Client: An aspartate sits on a helix beside an exposed strand of my target, aminoacrylate peracid reductase RutC, and my minibinder lies across both.

The target: MRKRISTGSPWEPKVGYSRAVVVDDTIYISGTAGKGADVYAQTRDALATIDRVLADSGFSLSDVVQSRLVVADFDNWEAAARAHGEIYGEIRPAFSLVHALPFVDPEILVEVEAIAVRAAA

The starting binder: GVTEELLEEIAEAANAAESEAELMEALLEFARELFPEAEEPYVLVIYDEDDNAYYINIYEDETFGDGNSLALEYDLDTGEFTVLKDNINLSAR

The predicted pose of the binder on its target:
């Protein structure tokens, strides 16, 4: 069983990617940017977007088994990690933080990736 | 709730679409017609390969829960839309 999730970004067809892909009981969520003036706010908003995609796809944040922060605002990585910890403090997925060069859009300071696995039916 | 006229309009536009990108444009336009007072209606589309169908969630805005919403199925084999859940109060529209 395979599903593709789209939210209508023009980059989806141009690059050839989906917002998320579901295979059986696993969902793979693309790097997700968020709105906000700083990396903390952007991380929180990106996680809210991920929460929405999970819910619409039949998953929840508690199903997240792997989370990845890709941070361009390198000097403020701790603020991104703090935002992450506020959301995932009890869920505690597998986690990596990666320092990146600036994204194509320099306003983007962080992108968040996620993989979730729901309990088998 | 959503009217039959609006459903017929989206079905015609969706059946004419030649790509997923064109389908998404039609659905975004439909969302604006459905919620003409909304600043940024939200559309999430799920393509299911087994069903050969799109499952479409339309929200009046990005603030889940208390806002108006519509869930549709677009069956690519029949070209038909089915209303799965209609959480719209159109009497105030």
């Amino acid at each position: 069983m395979r599903k593709r999730i789209s939210t209508g970004s023009p980059w989806e067809p141009k690059v050839g990617y989906s917002r998320a892909v579901v295979v059986d009981d696993t969902i793979y969520i693309s790097g997700t940017a968020g709105k906000g003036a700083d990396v903390y706010a952007q991380t929180r908003d990106a996680l809210a977007t991920i929460d929405r995609v999970l819910a619409d796809s039949g998953f929840s944040l508690s199903d997240v088994v792997q989370s990845r922060l890709v941070v361009a605002d390198f000097d403020n990585w701790e603020a991104a990690a703090r935002a992450h910890g506020e959301i995932y403090g009890e869920i505690r997925p597998a986690f990596s933080l990666v320092h990146a060069l600036p994204f194509v859009d320099p306003e983007i300071l962080v992108e968040v990736e996620a993989i979730a696995v729901r309990a088998a039916a | 709730g959503v009217t039959e006229e609006l459903l017929e309009e989206i079905a015609e536009a969706a059946n004419a679409a030649e790509s997923e990108a064109e389908l998404m444009e039609a659905l975004l336009e439909f969302a604006r017609e459905l919620f003409p007072e909304a600043e940024e209606p939200y559309v999430l589309v799920i393509y299911d390969e087994d069903d050969n169908a799109y499952y479409i969630n339309i929200y009046e805005d990005e603030t889940f829960g208390d806002g108006n919403s519509l869930a549709l199925e677009y069956d690519l084999d029949t070209g038909e839309f089915t209303v799965l859940k209609d959480n719209i109060n159109l009497s105030a529209r």

What holds them together?

Consultant: All structures and outcomes here come from a prediction model, with no experimental check. That aspartate is the target's Asp56. The binder's first strand pairs with the target's strand from Arg2 to Ser6, while its second strand and the following loop reach the helix. Each mutant is compared with the parent sequence, meaning the best design so far.

Client: What about Tyr59Trp? The binder's Tyr59, on the second strand, hydrogen-bonds to the target's Asp56.

Consultant: Predicted affinity decreases. Tryptophan finds no steady contact, probably because its larger ring cannot put a donor where the hydroxyl was.

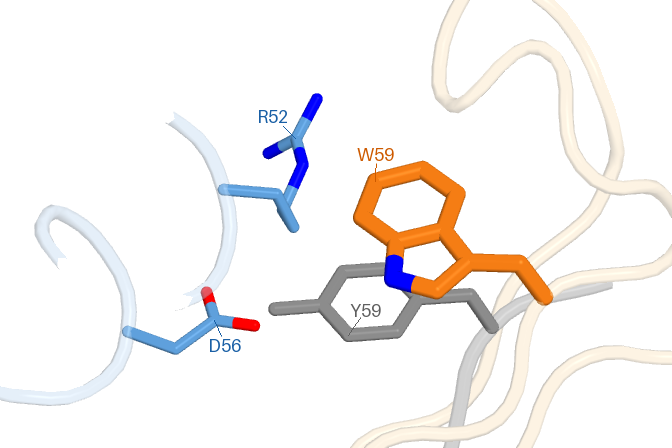
Tyr59Trp near Arg52 and Asp56, with the old side chain gray, the new one orange and target residues blue. Dashes in these pictures mark polar contacts in a single prediction; the description keeps to bonds found in a majority of the models.

Client: And Tyr59Leu, replacing that same hydrogen-bonding tyrosine?

Consultant: It is computed to be unfavorable. Leucine makes no lasting contact and has no polar group to offer the target's Asp56.

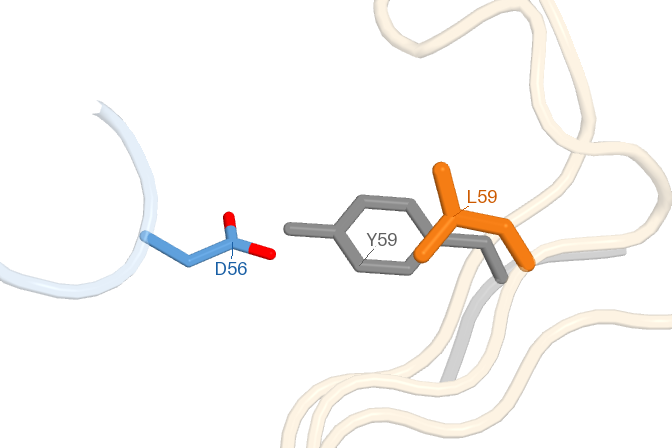
Tyr59Leu beside the target's Asp56.

Client: The binder's Ile46, on the first strand, rests against the target's Lys3 and Ile5. What does Ile46Leu do?

Consultant: The mutant is far less likely to bind, by the model, which cannot place it with confidence. Isoleucine branches next to the backbone and favors strands, so moving the branch may disturb both pairing and fit.

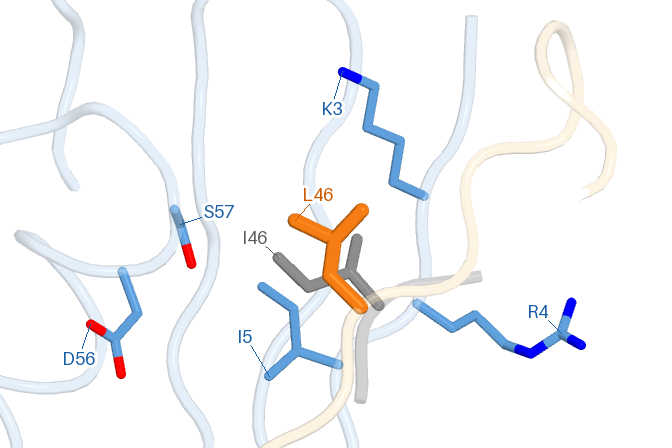
Ile46Leu with the target's Lys3, Arg4, Ile5, Asp56 and Ser57.

Client: Take Glu40Ser with Leu44Phe. The loop glutamate grazes the target's Lys35, and the first-strand leucine lies against its Ile5, Thr7, Val53 and Asp56.

Consultant: The pair is predicted to be neutral, so the parent sequence stays. Serine makes no steady contact, while phenylalanine keeps the leucine's partners. The patch seems to accept another hydrophobic shape, though the swaps could offset each other.

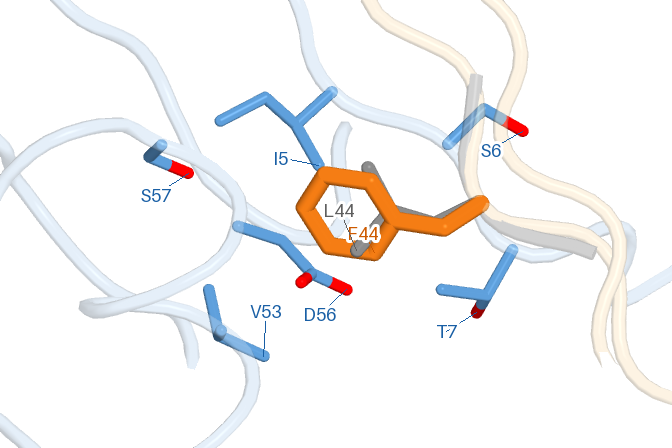
Leu44Phe among the target's Ile5, Ser6, Thr7, Val53, Asp56 and Ser57.

Client: What if that leucine, between the target's strand and helix, changes through Leu44Lys?

Consultant: Predicted affinity decreases sharply, and no reliable binding arrangement emerges. Burying a charge against the target's Ile5 and Val53 probably costs more than the nearby Asp56 can repay.

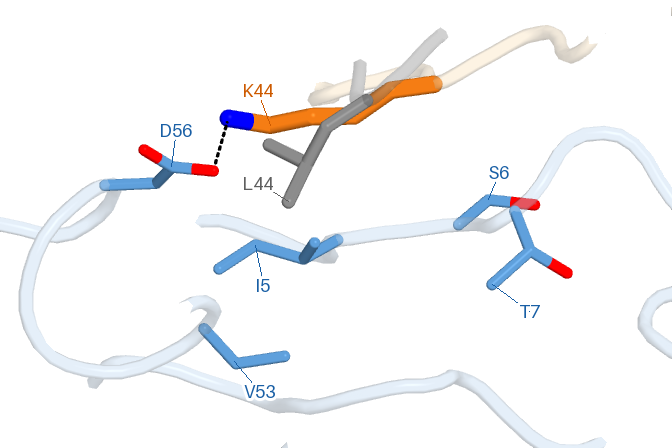
Leu44Lys with the target's Ile5, Ser6, Thr7, Val53 and Asp56.

Client: In a binder loop, Glu62 forms a salt bridge with the target's Lys35. How does Glu62Lys fare?

Consultant: It is predicted to be beneficial, and this mutant becomes the parent sequence. Lysine forms a salt bridge with the target's Asp45, a hydrogen bond to Thr49 and a backbone hydrogen bond to Arg52. The binder's Leu44 and Tyr59 also gain contact with Arg52. The long, positive side chain appears to anchor the loop to the helix.

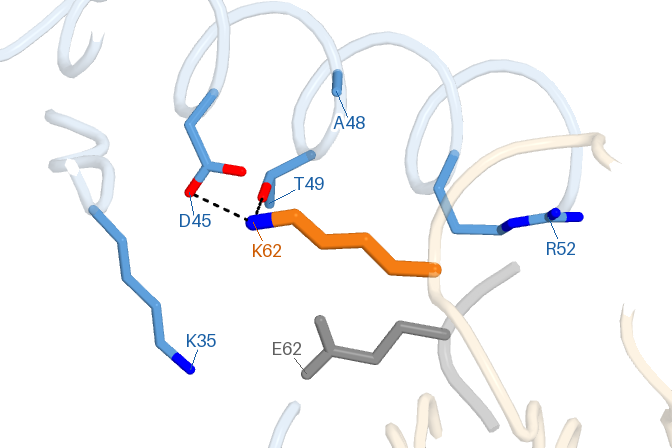
Glu62Lys with the target's Lys35, Asp45, Ala48, Thr49 and Arg52.

Client: The binder's Asn57, on the second strand, hydrogen-bonds to the target's Asp56. What about Asn57Asp?

Consultant: That is computed to be strongly unfavorable. The new aspartate puts negative charge beside Asp56, and the binder's Tyr59 and Lys62 lose their hydrogen bonds to the target's Arg52. Repulsion has likely replaced a useful donor.

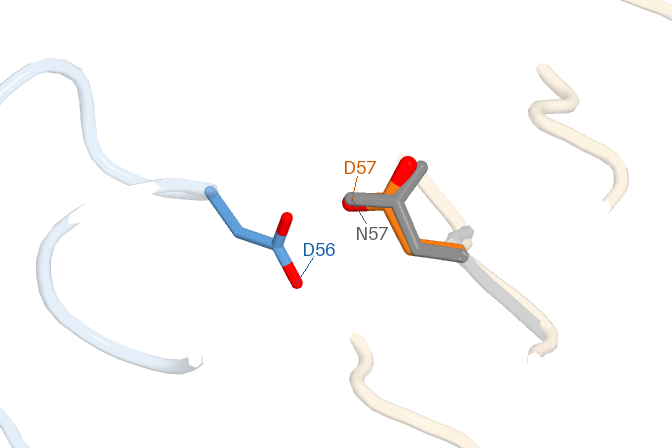
Asn57Asp next to the target's Asp56.

Client: And Asn57Tyr, at that same hydrogen bond?

Consultant: Predicted affinity is lower. The ring leans on the target's Asp56 without hydrogen-bonding, and the binder's Leu44 loses touch with that aspartate. A short donor seems to suit the space better.

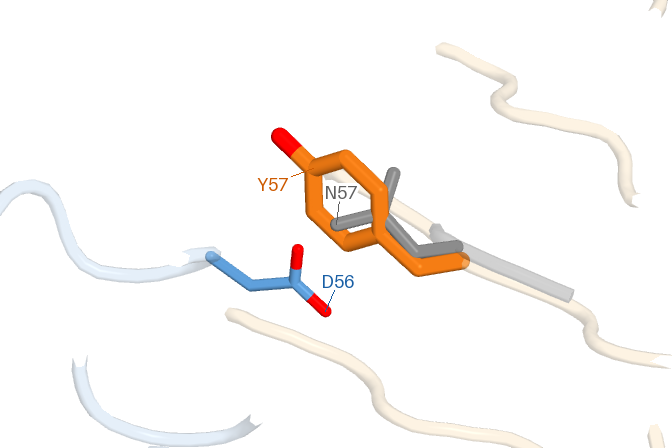
Asn57Tyr next to the target's Asp56.

Client: Consider Tyr42Asn with Lys62Trp. The first-strand tyrosine touches the target's Thr7 and Arg52, and the lysine holds its Asp45, Thr49 and Arg52.

Consultant: This mutant is less likely to bind, by the model. Asparagine has no steady partner. Tryptophan lies against the target's Thr7, Thr49 and Arg52, but the salt bridge is gone. Either loss could be responsible.

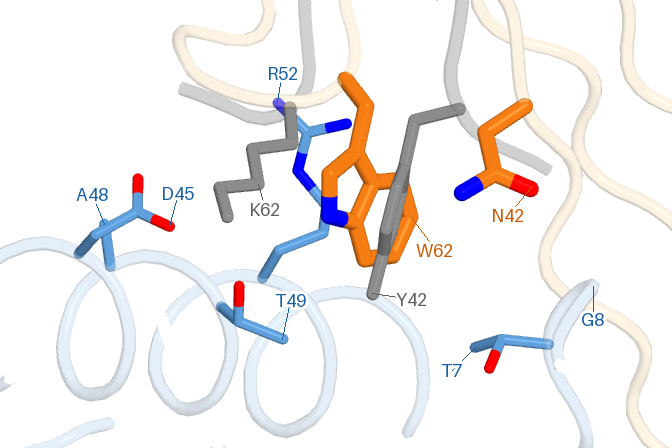
Lys62Trp and Tyr42Asn with the target's Thr7, Gly8, Asp45, Ala48, Thr49 and Arg52.

Client: What about Tyr47Phe with Tyr59Phe? The binder's Tyr47 pairs through its backbone with the target's Arg4 and rests on it, while Tyr59 hydrogen-bonds to Arg52 and Asp56.

Consultant: Predicted affinity is much lower. Phe47 keeps its contacts. Phe59 still touches both partners but cannot hydrogen-bond, and the binder's Asn57 loses its bond to Asp56 too. That points toward the hydroxyl at 59, though the swaps are not separated.

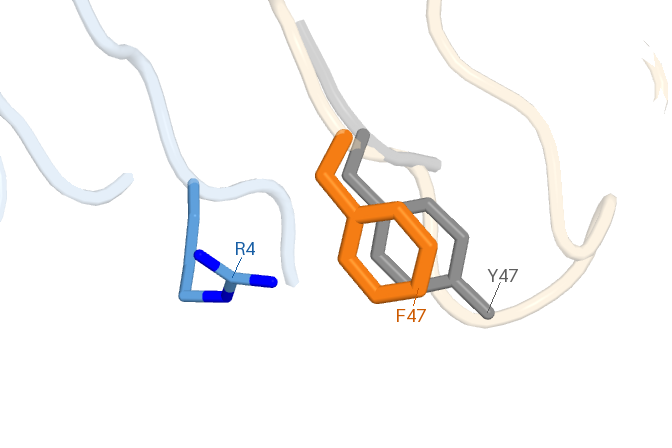
Tyr47Phe beside the target's Arg4.

Client: How about Leu44Ile with Val45Leu? The binder's Leu44 touches the target's Ile5, Thr7, Arg52, Val53 and Asp56, and Val45 pairs with the backbone of Ser6.

Consultant: Predicted affinity increases, and both swaps enter the parent sequence. Ile44 touches only the helix, at Arg52, Val53 and Asp56. Leu45 keeps the backbone bond and adds side-chain packing against the target's Ser6. That packing or isoleucine's preference for strands may help, but neither swap can take sole credit.

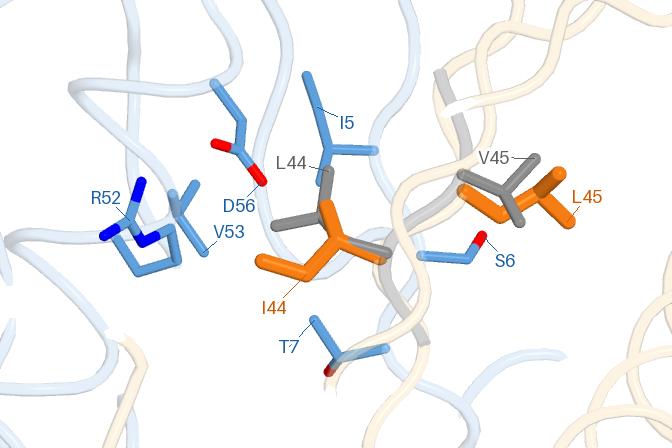
Leu44Ile and Val45Leu with the target's Ile5, Ser6, Thr7, Arg52, Val53 and Asp56.

Client: With that isoleucine against the target's Arg52, Val53 and Asp56, what does Ile44Arg do?

Consultant: It is predicted to be highly deleterious, and the model finds no trustworthy placement. As with lysine, a long, charged side chain probably suits this sheltered spot poorly.

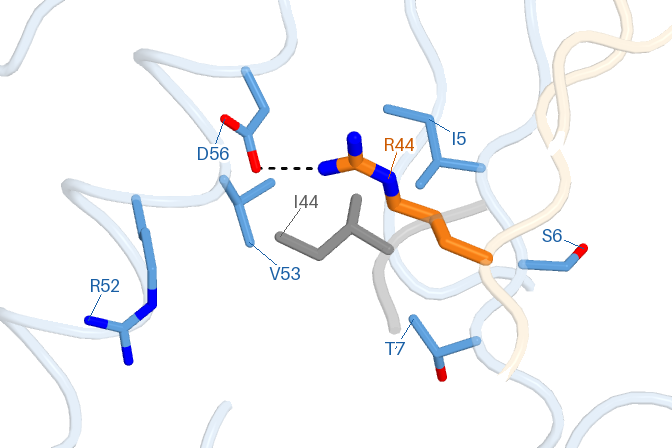
Ile44Arg with the target's Ile5, Ser6, Thr7, Arg52, Val53 and Asp56.

Client: The binder's loop residue Phe64 lies against the target's Arg52. What happens with Phe64Glu?

Consultant: The swap is computed to be favorable and joins the parent sequence. Glutamate only brushes Arg52, while the binder's Lys62 regains a backbone hydrogen bond to it, lost with the swaps at 44 and 45. The loop may settle better without the ring, but the contacts explain little more.

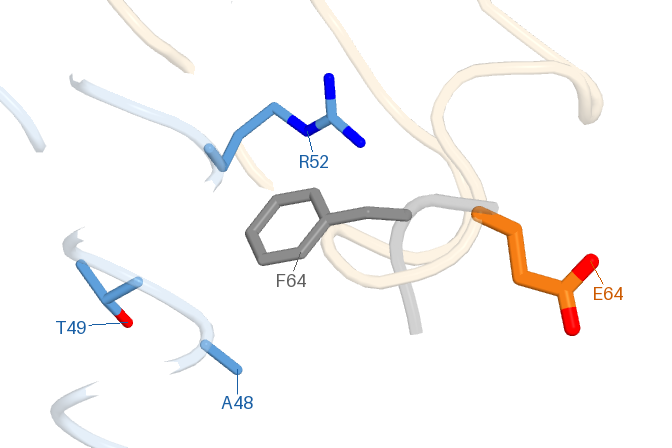
Phe64Glu near the target's Ala48, Thr49 and Arg52.

Client: And Ile46Val with Glu49Asp? The isoleucine touches the target's Lys3, Ile5 and Asp56, and the glutamate, just past the first strand, pairs with Arg2.

Consultant: Together they are predicted to be deleterious. The binder's Asp49 keeps the contacts with Arg2, but Val46 no longer reaches Asp56, and Glu20 loses a hydrogen bond to the target's Ser6. Valine may be too short, although the other swap could contribute.

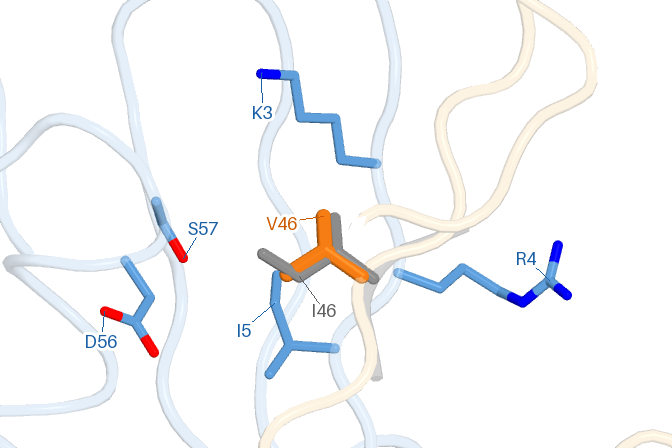
Ile46Val with the target's Lys3, Arg4, Ile5, Asp56 and Ser57.

Client: What about Lys62Glu in the current parent sequence, where the lysine engages the target's Asp45, Thr49 and Arg52?

Consultant: Predicted affinity decreases steeply. Glutamate returns to the target's Lys35 and keeps the backbone bond to Arg52, but leaves Asp45 and Thr49. The bridge to Lys35 seems a poor substitute.

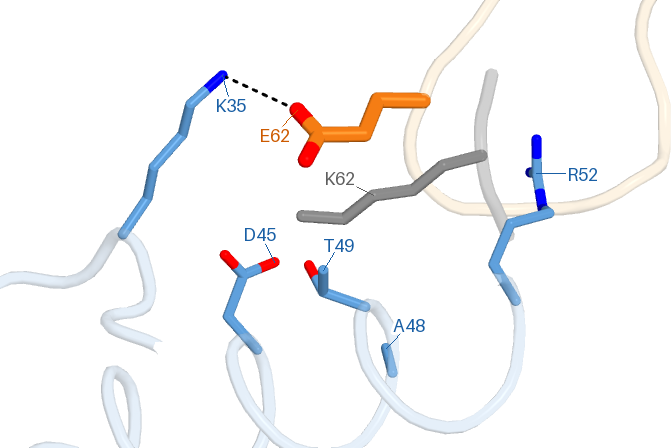
Lys62Glu with the target's Lys35, Asp45, Ala48, Thr49 and Arg52.

Client: And Lys62Ala, replacing the same link to the helix?

Consultant: By the model, that mutant is much less likely to bind. Only its backbone bond to the target's Arg52 survives. Since alanine adds no opposing charge, the lysine's own interactions appear to matter.

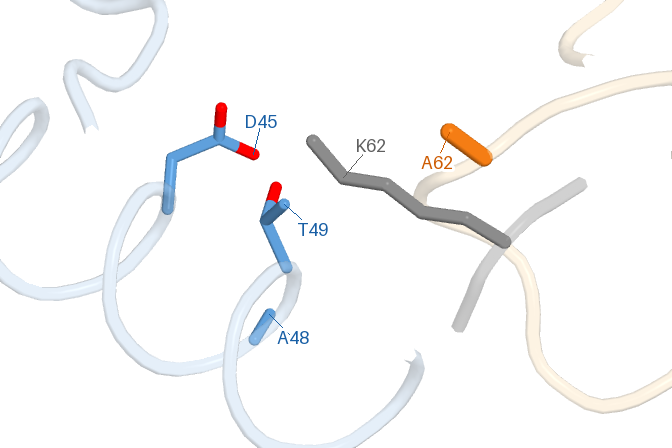
Lys62Ala near the target's Asp45, Ala48 and Thr49.

Client: How does Asn57Tyr do in this background, where the asparagine touches and hydrogen-bonds to the target's Asp56?

Consultant: Again it is computed to be unfavorable. Tyrosine touches Asp56 without the hydrogen bond, and the binder's Ile44 and Leu45 lose packing against Asp56 and Ser6, respectively. The ring may nudge the sheet out of place.

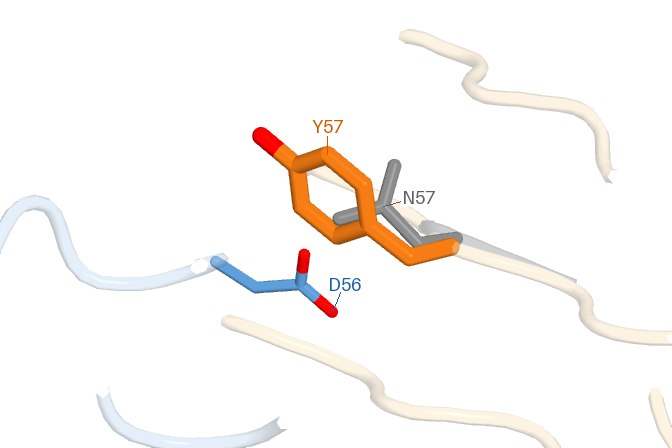
Asn57Tyr against the target's Asp56.

Client: Which design comes out best overall?

Consultant: The one carrying Leu44Ile, Val45Leu, Glu62Lys and Phe64Glu. Its predicted affinity is far higher than the starting binder's, and its interface is modelled with confidence.

Its sequence: GVTEELLEEIAEAANAAESEAELMEALLEFARELFPEAEEPYVILIYDEDDNAYYINIYEDKTEGDGNSLALEYDLDTGEFTVLKDNINLSAR

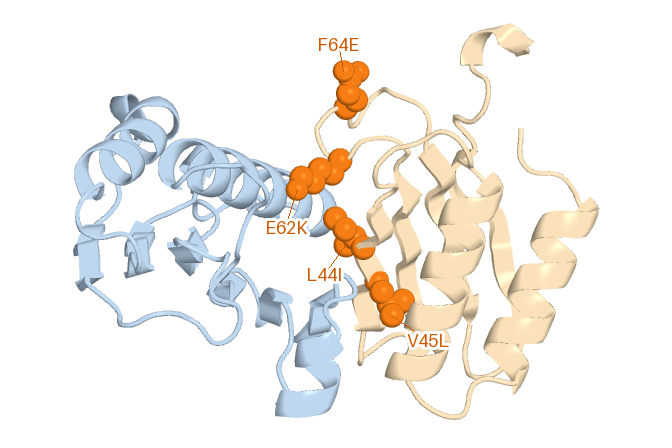
The whole final complex, target pale blue and binder pale orange, with side chains that differ from the start as orange spheres.

Client: So what does this target want from a binder?

Consultant: The predictions favor a paired strand, with binder positions 45, 47 and 49 bonding to the backbone of the target's Ser6, Arg4 and Arg2. Around it, the binder's Glu20 and Asp48 form salt bridges with the target's Arg4 and Lys3, and Met24 and Tyr42 cover Thr7, though none of these is varied alone.

On the binder's first strand, the model prefers isoleucine at 46 and a hydrophobic residue at 44, where isoleucine alongside Leu45 does best. Facing the target's Asp56, it favors the hydrogen-bond donors Asn57 and Tyr59. In the loop, it favors Lys62 reaching the target's Asp45 and Thr49, and glutamate over phenylalanine at 64.

The predictions argue against positive charge at 44, leucine at 46, an acid or a bulky ring at 57, and giving up the tyrosine at 59 or the lysine at 62.